How can an antibody grip a surface that mixes greasy rings, exposed backbone and positive charges? This site on a DUF1905 domain-containing protein from the Terrabacteria group offers all three, spread over strands, loops and a little helix. Every structure and binding effect described here comes from computation, not from experiment.

Target: MTLTFSGRLWYWAGPAPWYFISVPPEQCHDLHAASRLVSYGWGMMPVRARIGDTTWKTSLFPQEDRYIVPIKASIRKAERLQQDDEVTVQLAMRS

Starting antibody Fv: VH: QVQLVQSGAEVKKPGASVKVSCKAFGYTFLWSLIHWVRQAPGQGLEWVGWIIARSGETNYAQKFQGRVTMTRDTSISTAYMELSRLRSDDTAVYYCARDDLLDPDDHIWGQGTMVTVSS VL: DIQMTQSPSSVSASVGDRVTIACRASESISYNLNWYQQRPGKAPQLLIYATDFLMSGVPSRFSGSGSGTDFTLTINSLQPEDFATYYCQQYLNGIYTFGGGTKLEIK

This is the structural model for those sequences.
Amino acid sequence: MTLTFSGRLWYWAGPAPWYFISVPPEQCHDLHAASRLVSYGWGMMPVRARIGDTTWKTSLFPQEDRYIVPIKASIRKAERLQQDDEVTVQLAMRS
Amino acid sequence: QVQLVQSGAEVKKPGASVKVSCKAFGYTFLWSLIHWVRQAPGQGLEWVGWIIARSGETNYAQKFQGRVTMTRDTSISTAYMELSRLRSDDTAVYYCARDDLLDPDDHIWGQGTMVTVSS
Amino acid sequence: DIQMTQSPSSVSASVGDRVTIACRASESISYNLNWYQQRPGKAPQLLIYATDFLMSGVPSRFSGSGSGTDFTLTINSLQPEDFATYYCQQYLNGIYTFGGGTKLEIK
Repeated sequence: MTLTFSGRLWYWAGPAPWYFISVPPEQCHDLHAASRLVSYGWGMMPVRARIGDTTWKTSLFPQEDRYIVPIKASIRKAERLQQDDEVTVQLAMRS
Repeated sequence: QVQLVQSGAEVKKPGASVKVSCKAFGYTFLWSLIHWVRQAPGQGLEWVGWIIARSGETNYAQKFQGRVTMTRDTSISTAYMELSRLRSDDTAVYYCARDDLLDPDDHIWGQGTMVTVSS
Repeated sequence: DIQMTQSPSSVSASVGDRVTIACRASESISYNLNWYQQRPGKAPQLLIYATDFLMSGVPSRFSGSGSGTDFTLTINSLQPEDFATYYCQQYLNGIYTFGGGTKLEIK
């Protein structure tokens, strides 16, 4: 299954600061329906992600009834992303 | 260099306790899930438990409930496993391993700590 | 508690062979299964997570498949560096269990 959405790159200031893009609420139902039982003790869901020409593996991090996508520095550098950019993300997960 | 460095080998008598440390270098410790895994000589891998560095939340294998305590000190990026009331069948190499909660492709192991329990 | 059974416990094979290793869970674990490689005298290394997600740097000759209770690690065109012990590991609900291991030896 593949999902495509756009969202704002936002910065969580800490502790252990990081960058994320939130999945829109309407697409979180599709993710809940596709989810498997989670590993790592926090309900995370493994996915393959794409921004522009860059593909990488990551896990969706649960936040309330939504999911957020962590965007590591190598991806931000490769795609020249900055805080508050509107970013199109593709997620691929097992059907 | 991303690396986990464990404390040195220990020799203990039955009934004693051991505390093994696992110091992290070169990454954000707070986003770590630290596993402890042991391997008796010539045997397979056995999961002992994990600790989430940010929250201190733990989960232990049922076999070790009541005998194991996992802790961490975030100021020095170090996780600890303490195993009490040691028996001879606790003799094993004890590994720490790190999962990055933000990147499933980032998974590393410490070098292992030999713990020998002999009467 | 979920038990994991690996088969075979050991296998002898030649470079270039195709090898499959089976792992069975005592109850459904969905896709919550990892595969590890351990070379003699070394710490284990994670090869595959979530049944079929290859770790970066793992050669494409490795693949995982399965769901529920039955899982398979496949190595196509075996290479000299692949002779090691392989472990499956389930992680349903944040509780981890290794299989007994499969030793892959050179024929």

H: and L: mark the antibody's heavy and light chains, each numbered sequentially, and target residues have no prefix. Each design is made from and compared with the parent, the best design so far.

## Design 1: two aromatics

What does H:W31F + L:Y96L do? H:W31, in CDR-H1, rests against W12, A16 and F61 and hydrogen-bonds to the A16 backbone, while L:Y96, in CDR-L3, only grazes Y40.

Computed binding goes down, and the antibody cannot be placed reliably. Phenylalanine lacks tryptophan's hydrogen-bond donor, but either mutation could be responsible.

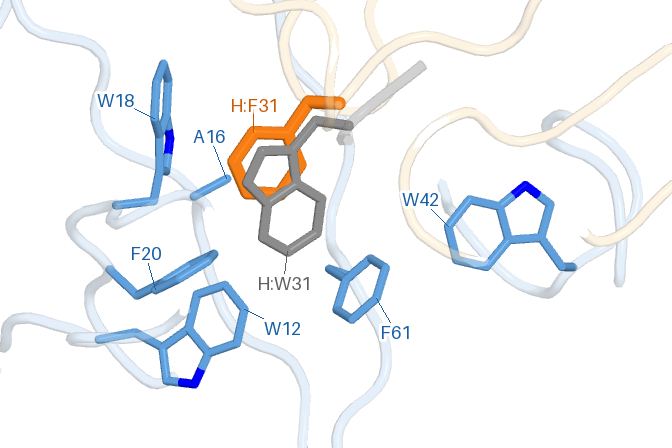
H:W31F near W12, A16 and F61, with the old side chain gray, the new one orange and target residues blue. These views use one predicted model apiece and draw its polar contacts as dashes; the text goes by what most predictions agree on, which may be fewer bonds.

## Design 2: two methionines

How does H:W31M + H:D99M fare? It replaces the same tryptophan and a CDR-H3 aspartate that has no lasting target contact.

The modelled interaction gets weaker. No dependable structure emerges, so the missing ring is only a suspect.

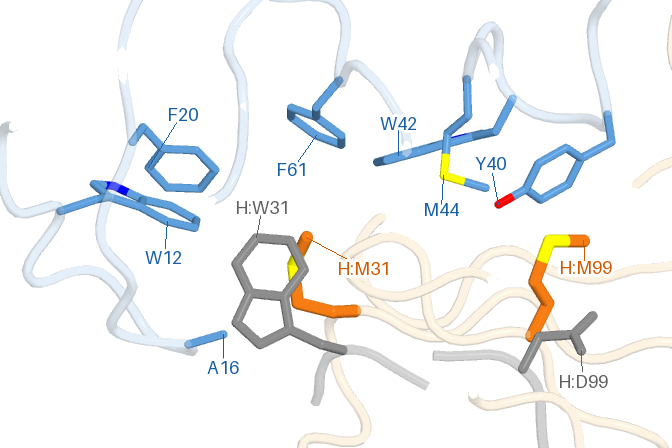
H:W31M + H:D99M among W12, A16, Y40 and F61.

## Design 3: tryptophan at H:33

H:L33, in CDR-H1, makes no regular contact with the target. What follows from H:L33W?

Computed binding stays about level. The ring reaches G41 and M44 without evident benefit, and the starting antibody remains the parent.

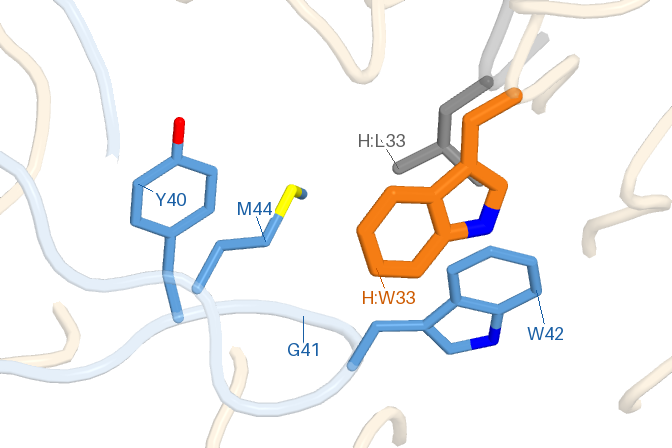
H:L33W beside G41 and M44.

## Design 4: both CDR2 loops

H:I52 touches W42, and L:F53 lies against P46, R48 and K57. What happens with H:I52V + L:F53W?

The modelled interaction gets much stronger, and both mutations carry forward. Valine keeps the W42 contact, while tryptophan adds V47 to phenylalanine's partners. Elsewhere, L:Y31 gains packing and a backbone hydrogen bond with L37, and H:L102 leaves F20. The broader ring may cover the strand better, though this design cannot divide the credit.

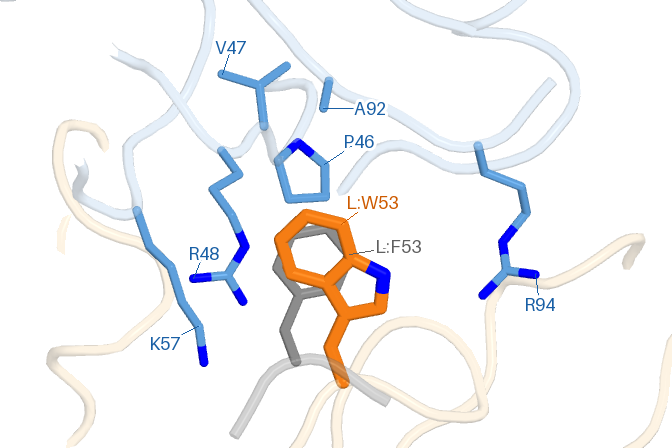
L:F53W against P46, V47, R48 and K57.

## Design 5: an amide at H:99

In this parent, H:D99 just brushes Y40. Does removing its charge with H:D99N matter?

Predicted binding is essentially unchanged, and the parent stays. Asparagine finds no steady partner, while L:Y49 loses P46 and L:Y91 loses Y40. The position seems peripheral in this parent.

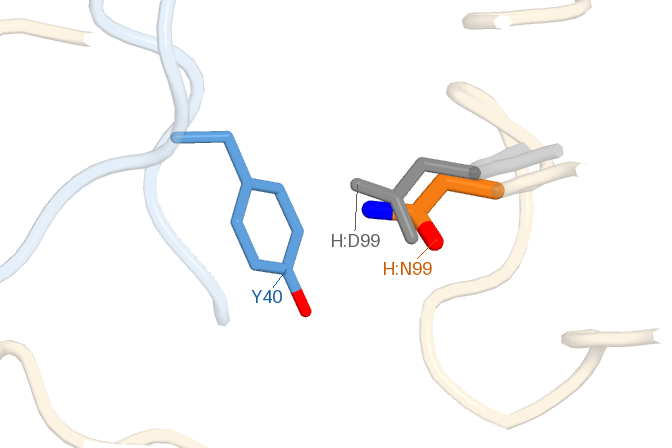
H:D99N near Y40.

## Design 6: tyrosine at H:30

H:L30, in CDR-H1, sits on P15 and A16. What comes of H:L30Y?

Computed binding goes up, making this the parent. Tyrosine keeps those partners and reaches W12, plausibly adding favorable aromatic packing. H:R54 also settles against W42 and F61, L:Y31 shifts its packing from L37 to V38, and L:Y49 leaves P46.

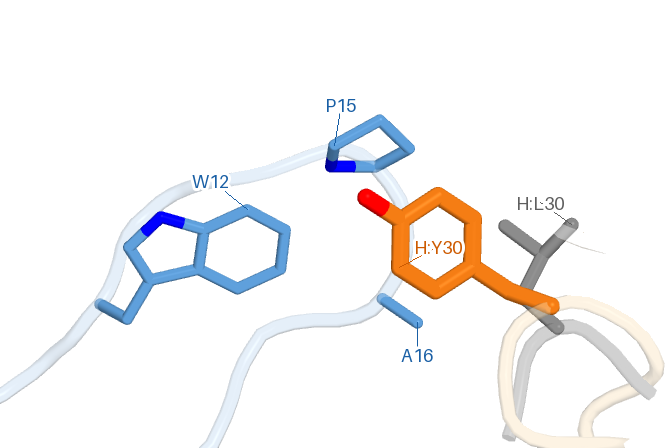
H:L30Y with W12, P15 and A16.

## Design 7: H:31 and H:104

What about H:W31I + H:P104D? The tryptophan now touches F20 as well as W12, A16 and F61, and the CDR-H3 proline meets Y40, T58 and S59.

This design is expected to be a much weaker binder, and its placement is uncertain. Losing the aromatic ring or putting a charge in proline's packed position could each be costly.

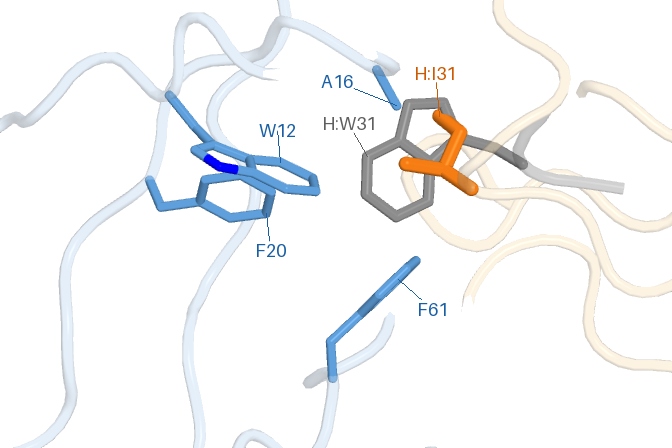
H:W31I near W12, A16, F20 and F61.

## Design 8: methionine at H:54

H:R54, in CDR-H2, leans on W42 and F61. How do these rings receive H:R54M?

The mutation is predicted to strengthen binding greatly and joins the parent. Methionine touches the same rings, probably suiting them because it packs without partly burying a charge. Meanwhile, H:L102 gains a backbone hydrogen bond with S59, L:Y91 replaces L:Y31 against V38, and H:D103 loses its salt bridge to K72.

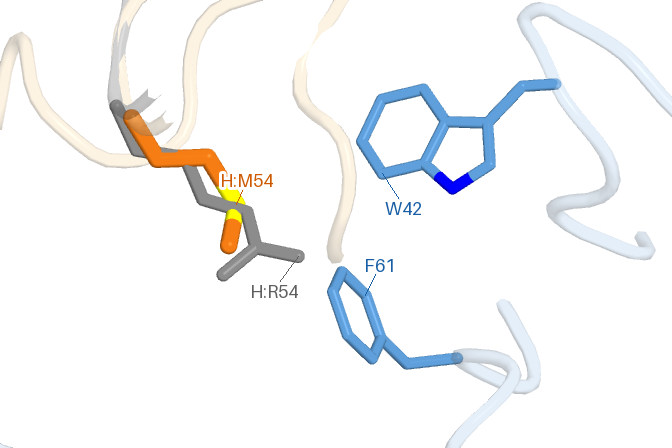
H:R54M against W42 and F61.

## Design 9: methionine at H:104

H:P104 now nestles among Y40, P46, T58 and S59. What does H:P104M bring?

Computed binding goes down sharply. Methionine keeps Y40 and T58 and reaches K57 but gives up P46 and S59, and the H:D100 backbone loses its hydrogen bond to Y40. Contacts gained elsewhere do not compensate, perhaps because proline's rigidity shapes CDR-H3.

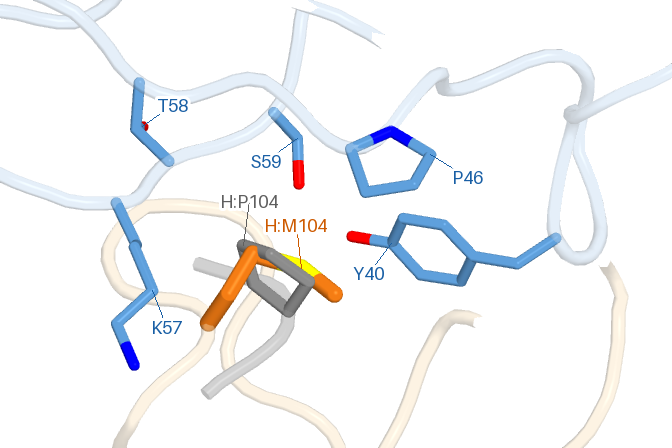
H:P104M among Y40, P46, K57, T58 and S59.

## Design 10: the amide revisited

H:D99 now packs against Y40. How does H:D99N behave in this parent?

The modelled interaction gets much weaker. Asparagine hardly reaches Y40 and L:Y91 loses V38, although hydrogen bonds to W42 and S59 appear elsewhere. A once neutral mutation apparently becomes costly when the aspartate is drawn into the interface.

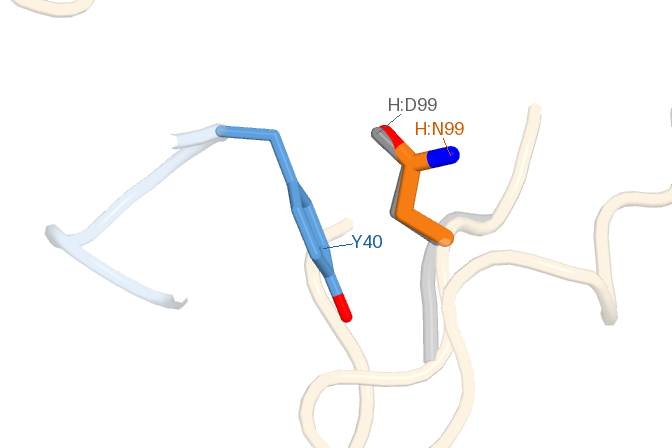
H:D99N beside Y40.

## Design 11: H:28 and H:30

In CDR-H1, H:T28 touches A16 and H:Y30 covers W12, P15 and A16. Where does H:T28H + H:Y30D lead?

The pair is predicted to weaken binding greatly. Histidine meets W18 instead of A16, aspartate retains only A16, and H:M54 trades F61 for W12. A short, charged side chain probably covers this nonpolar patch poorly, but the histidine may share the blame.

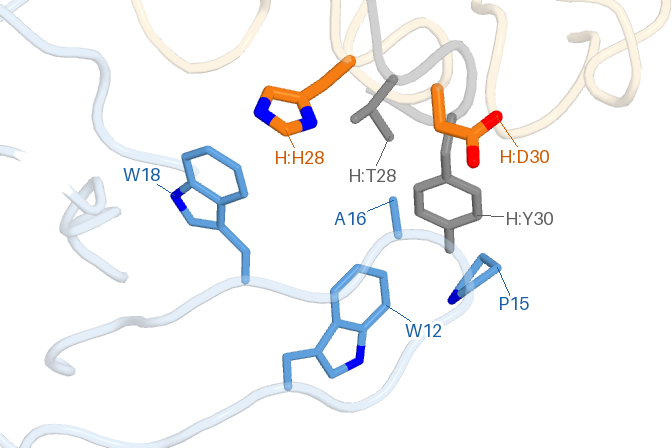
H:T28H + H:Y30D near W12, P15, A16 and W18.

## Design 12: phenylalanine at L:53

L:W53 spans P46, V47, R48 and K57. What if L:W53F restores the original ring?

Computed binding goes down. Phenylalanine misses P46, and H:L102 loses its backbone bond with S59. This isolates a contribution from the tryptophan of design 4, likely through its larger surface, while the value of H:V52 remains unknown.

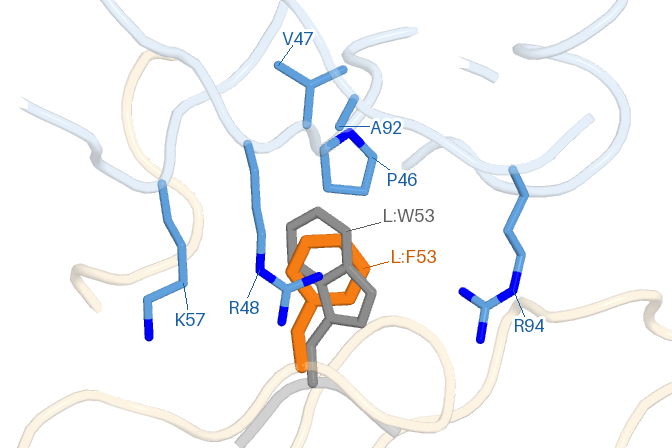
L:W53F beside P46, V47, R48 and K57.

## Design 13: glutamate at L:52

L:D52, in CDR-L2, forms a salt bridge with R94. Does lengthening it with L:D52E change anything?

The result is expected to be a weaker binder. Glutamate keeps the bridge and packs against R94, but neighboring L:W53 loses K57. The extra length may disturb the loop's fit.

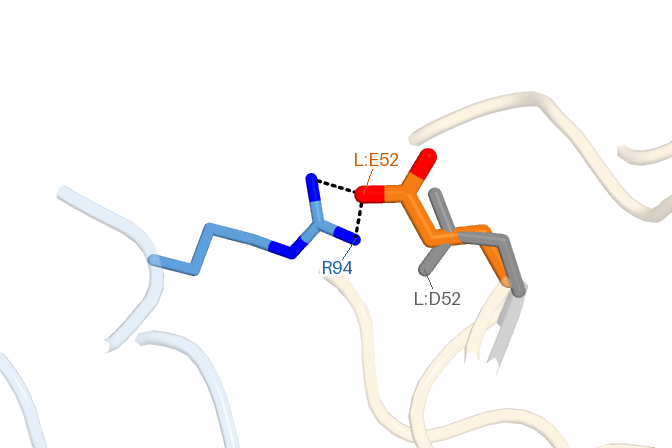
L:D52E facing R94.

## Design 14: phenylalanine at H:101

H:L101, in CDR-H3, contacts W42, M44 and F61, and its backbone hydrogen-bonds to Y40. What is the effect of H:L101F?

The modelled interaction gets far weaker. The ring keeps leucine's packing partners, but the backbone bond switches to S59, H:M54 loses F61 and H:D99 loses Y40. The added bulk seems to displace its neighbors.

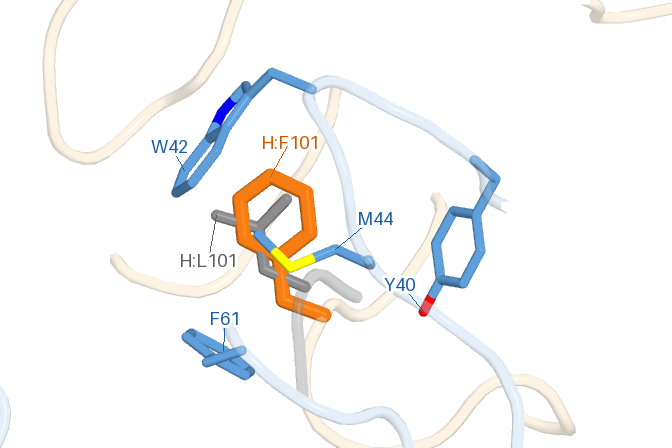
H:L101F among Y40, W42, M44 and F61.

## Design 15: glutamine at L:52

What happens when L:D52Q puts an amide in place of the acid paired with R94?

Computed binding goes down steeply. Glutamine touches and hydrogen-bonds to R94, but the salt bridge is gone, as is the bond from the L:A50 backbone to R94. Alongside design 13, this suggests that both length and charge matter.

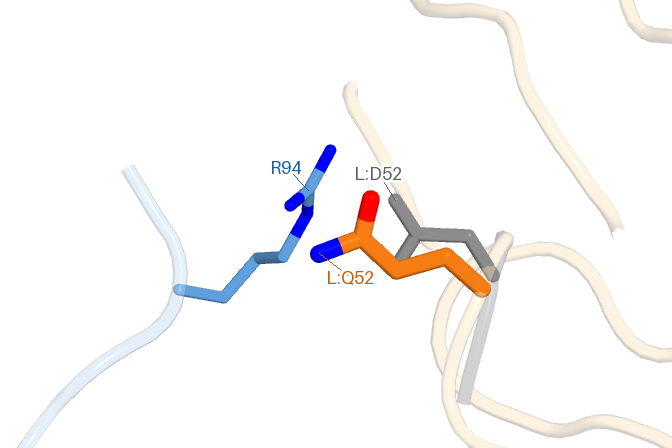
L:D52Q facing R94.

## Design 16: tyrosine at H:99

H:D99 rests against Y40. How does a ring do there, in H:D99Y?

It is predicted to weaken binding markedly. Tyrosine makes no lasting target contact, and despite gains elsewhere, H:L102 loses F61 and L:Y91 loses V38. As with asparagine, the spot beside Y40 appears to suit the small acid better in this parent.

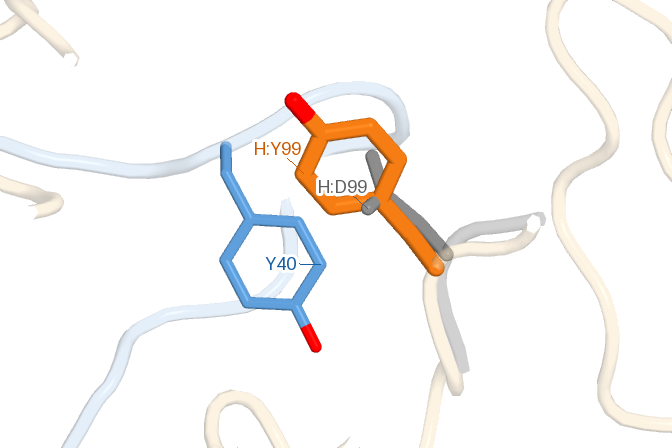
H:D99Y near Y40.

## Design 17: aspartate at L:91

L:Y91, in CDR-L3, lies along V38, S39 and Y40. What does L:Y91D do?

The modelled interaction gets weaker. Aspartate touches only Y40, and several heavy-chain contacts rearrange. It is probably too small to cover this target loop as tyrosine does.

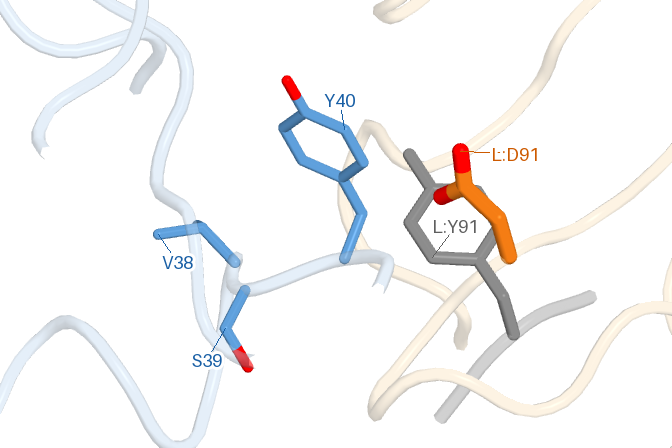
L:Y91D along V38, S39 and Y40.

## What the predictions favor

Design 8 is the best overall. It carries H:L30Y + H:I52V + H:R54M + L:F53W, has a confidently modelled interface, and is expected to be a much stronger binder than the starting antibody.

Its sequence: VH: QVQLVQSGAEVKKPGASVKVSCKAFGYTFYWSLIHWVRQAPGQGLEWVGWIVAMSGETNYAQKFQGRVTMTRDTSISTAYMELSRLRSDDTAVYYCARDDLLDPDDHIWGQGTMVTVSS VL: DIQMTQSPSSVSASVGDRVTIACRASESISYNLNWYQQRPGKAPQLLIYATDWLMSGVPSRFSGSGSGTDFTLTINSLQPEDFATYYCQQYLNGIYTFGGGTKLEIK

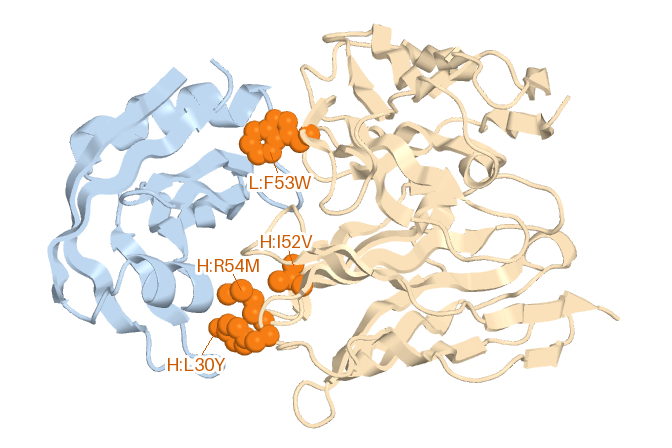
The whole final complex, with the target pale blue, the antibody pale orange and side chains that differ from the start as orange spheres.

Against the target's aromatic surface, the predictions favor uncharged side chains of fitting size: tyrosine at H:30 over W12, P15 and A16, and methionine at H:54 and leucine at H:101 against W42 and F61. H:W31 looks worth keeping, although it is only ever replaced alongside another mutation. Around Y40, they favor aspartate at H:99, proline at H:104 and tyrosine at L:91, with the CDR-H3 backbone hydrogen-bonded to Y40, T58 and S59. In CDR-L2, they favor a broad tryptophan at L:53 over P46 to R48 and a short acid at L:52 facing R94.

They disfavor lengthening or neutralizing that acid, placing rings at H:99 or H:101, replacing the proline, and trading interface tyrosines for aspartate. A new contact alone does not ensure stronger predicted binding, and a mutation tolerated in one parent can be costly in another.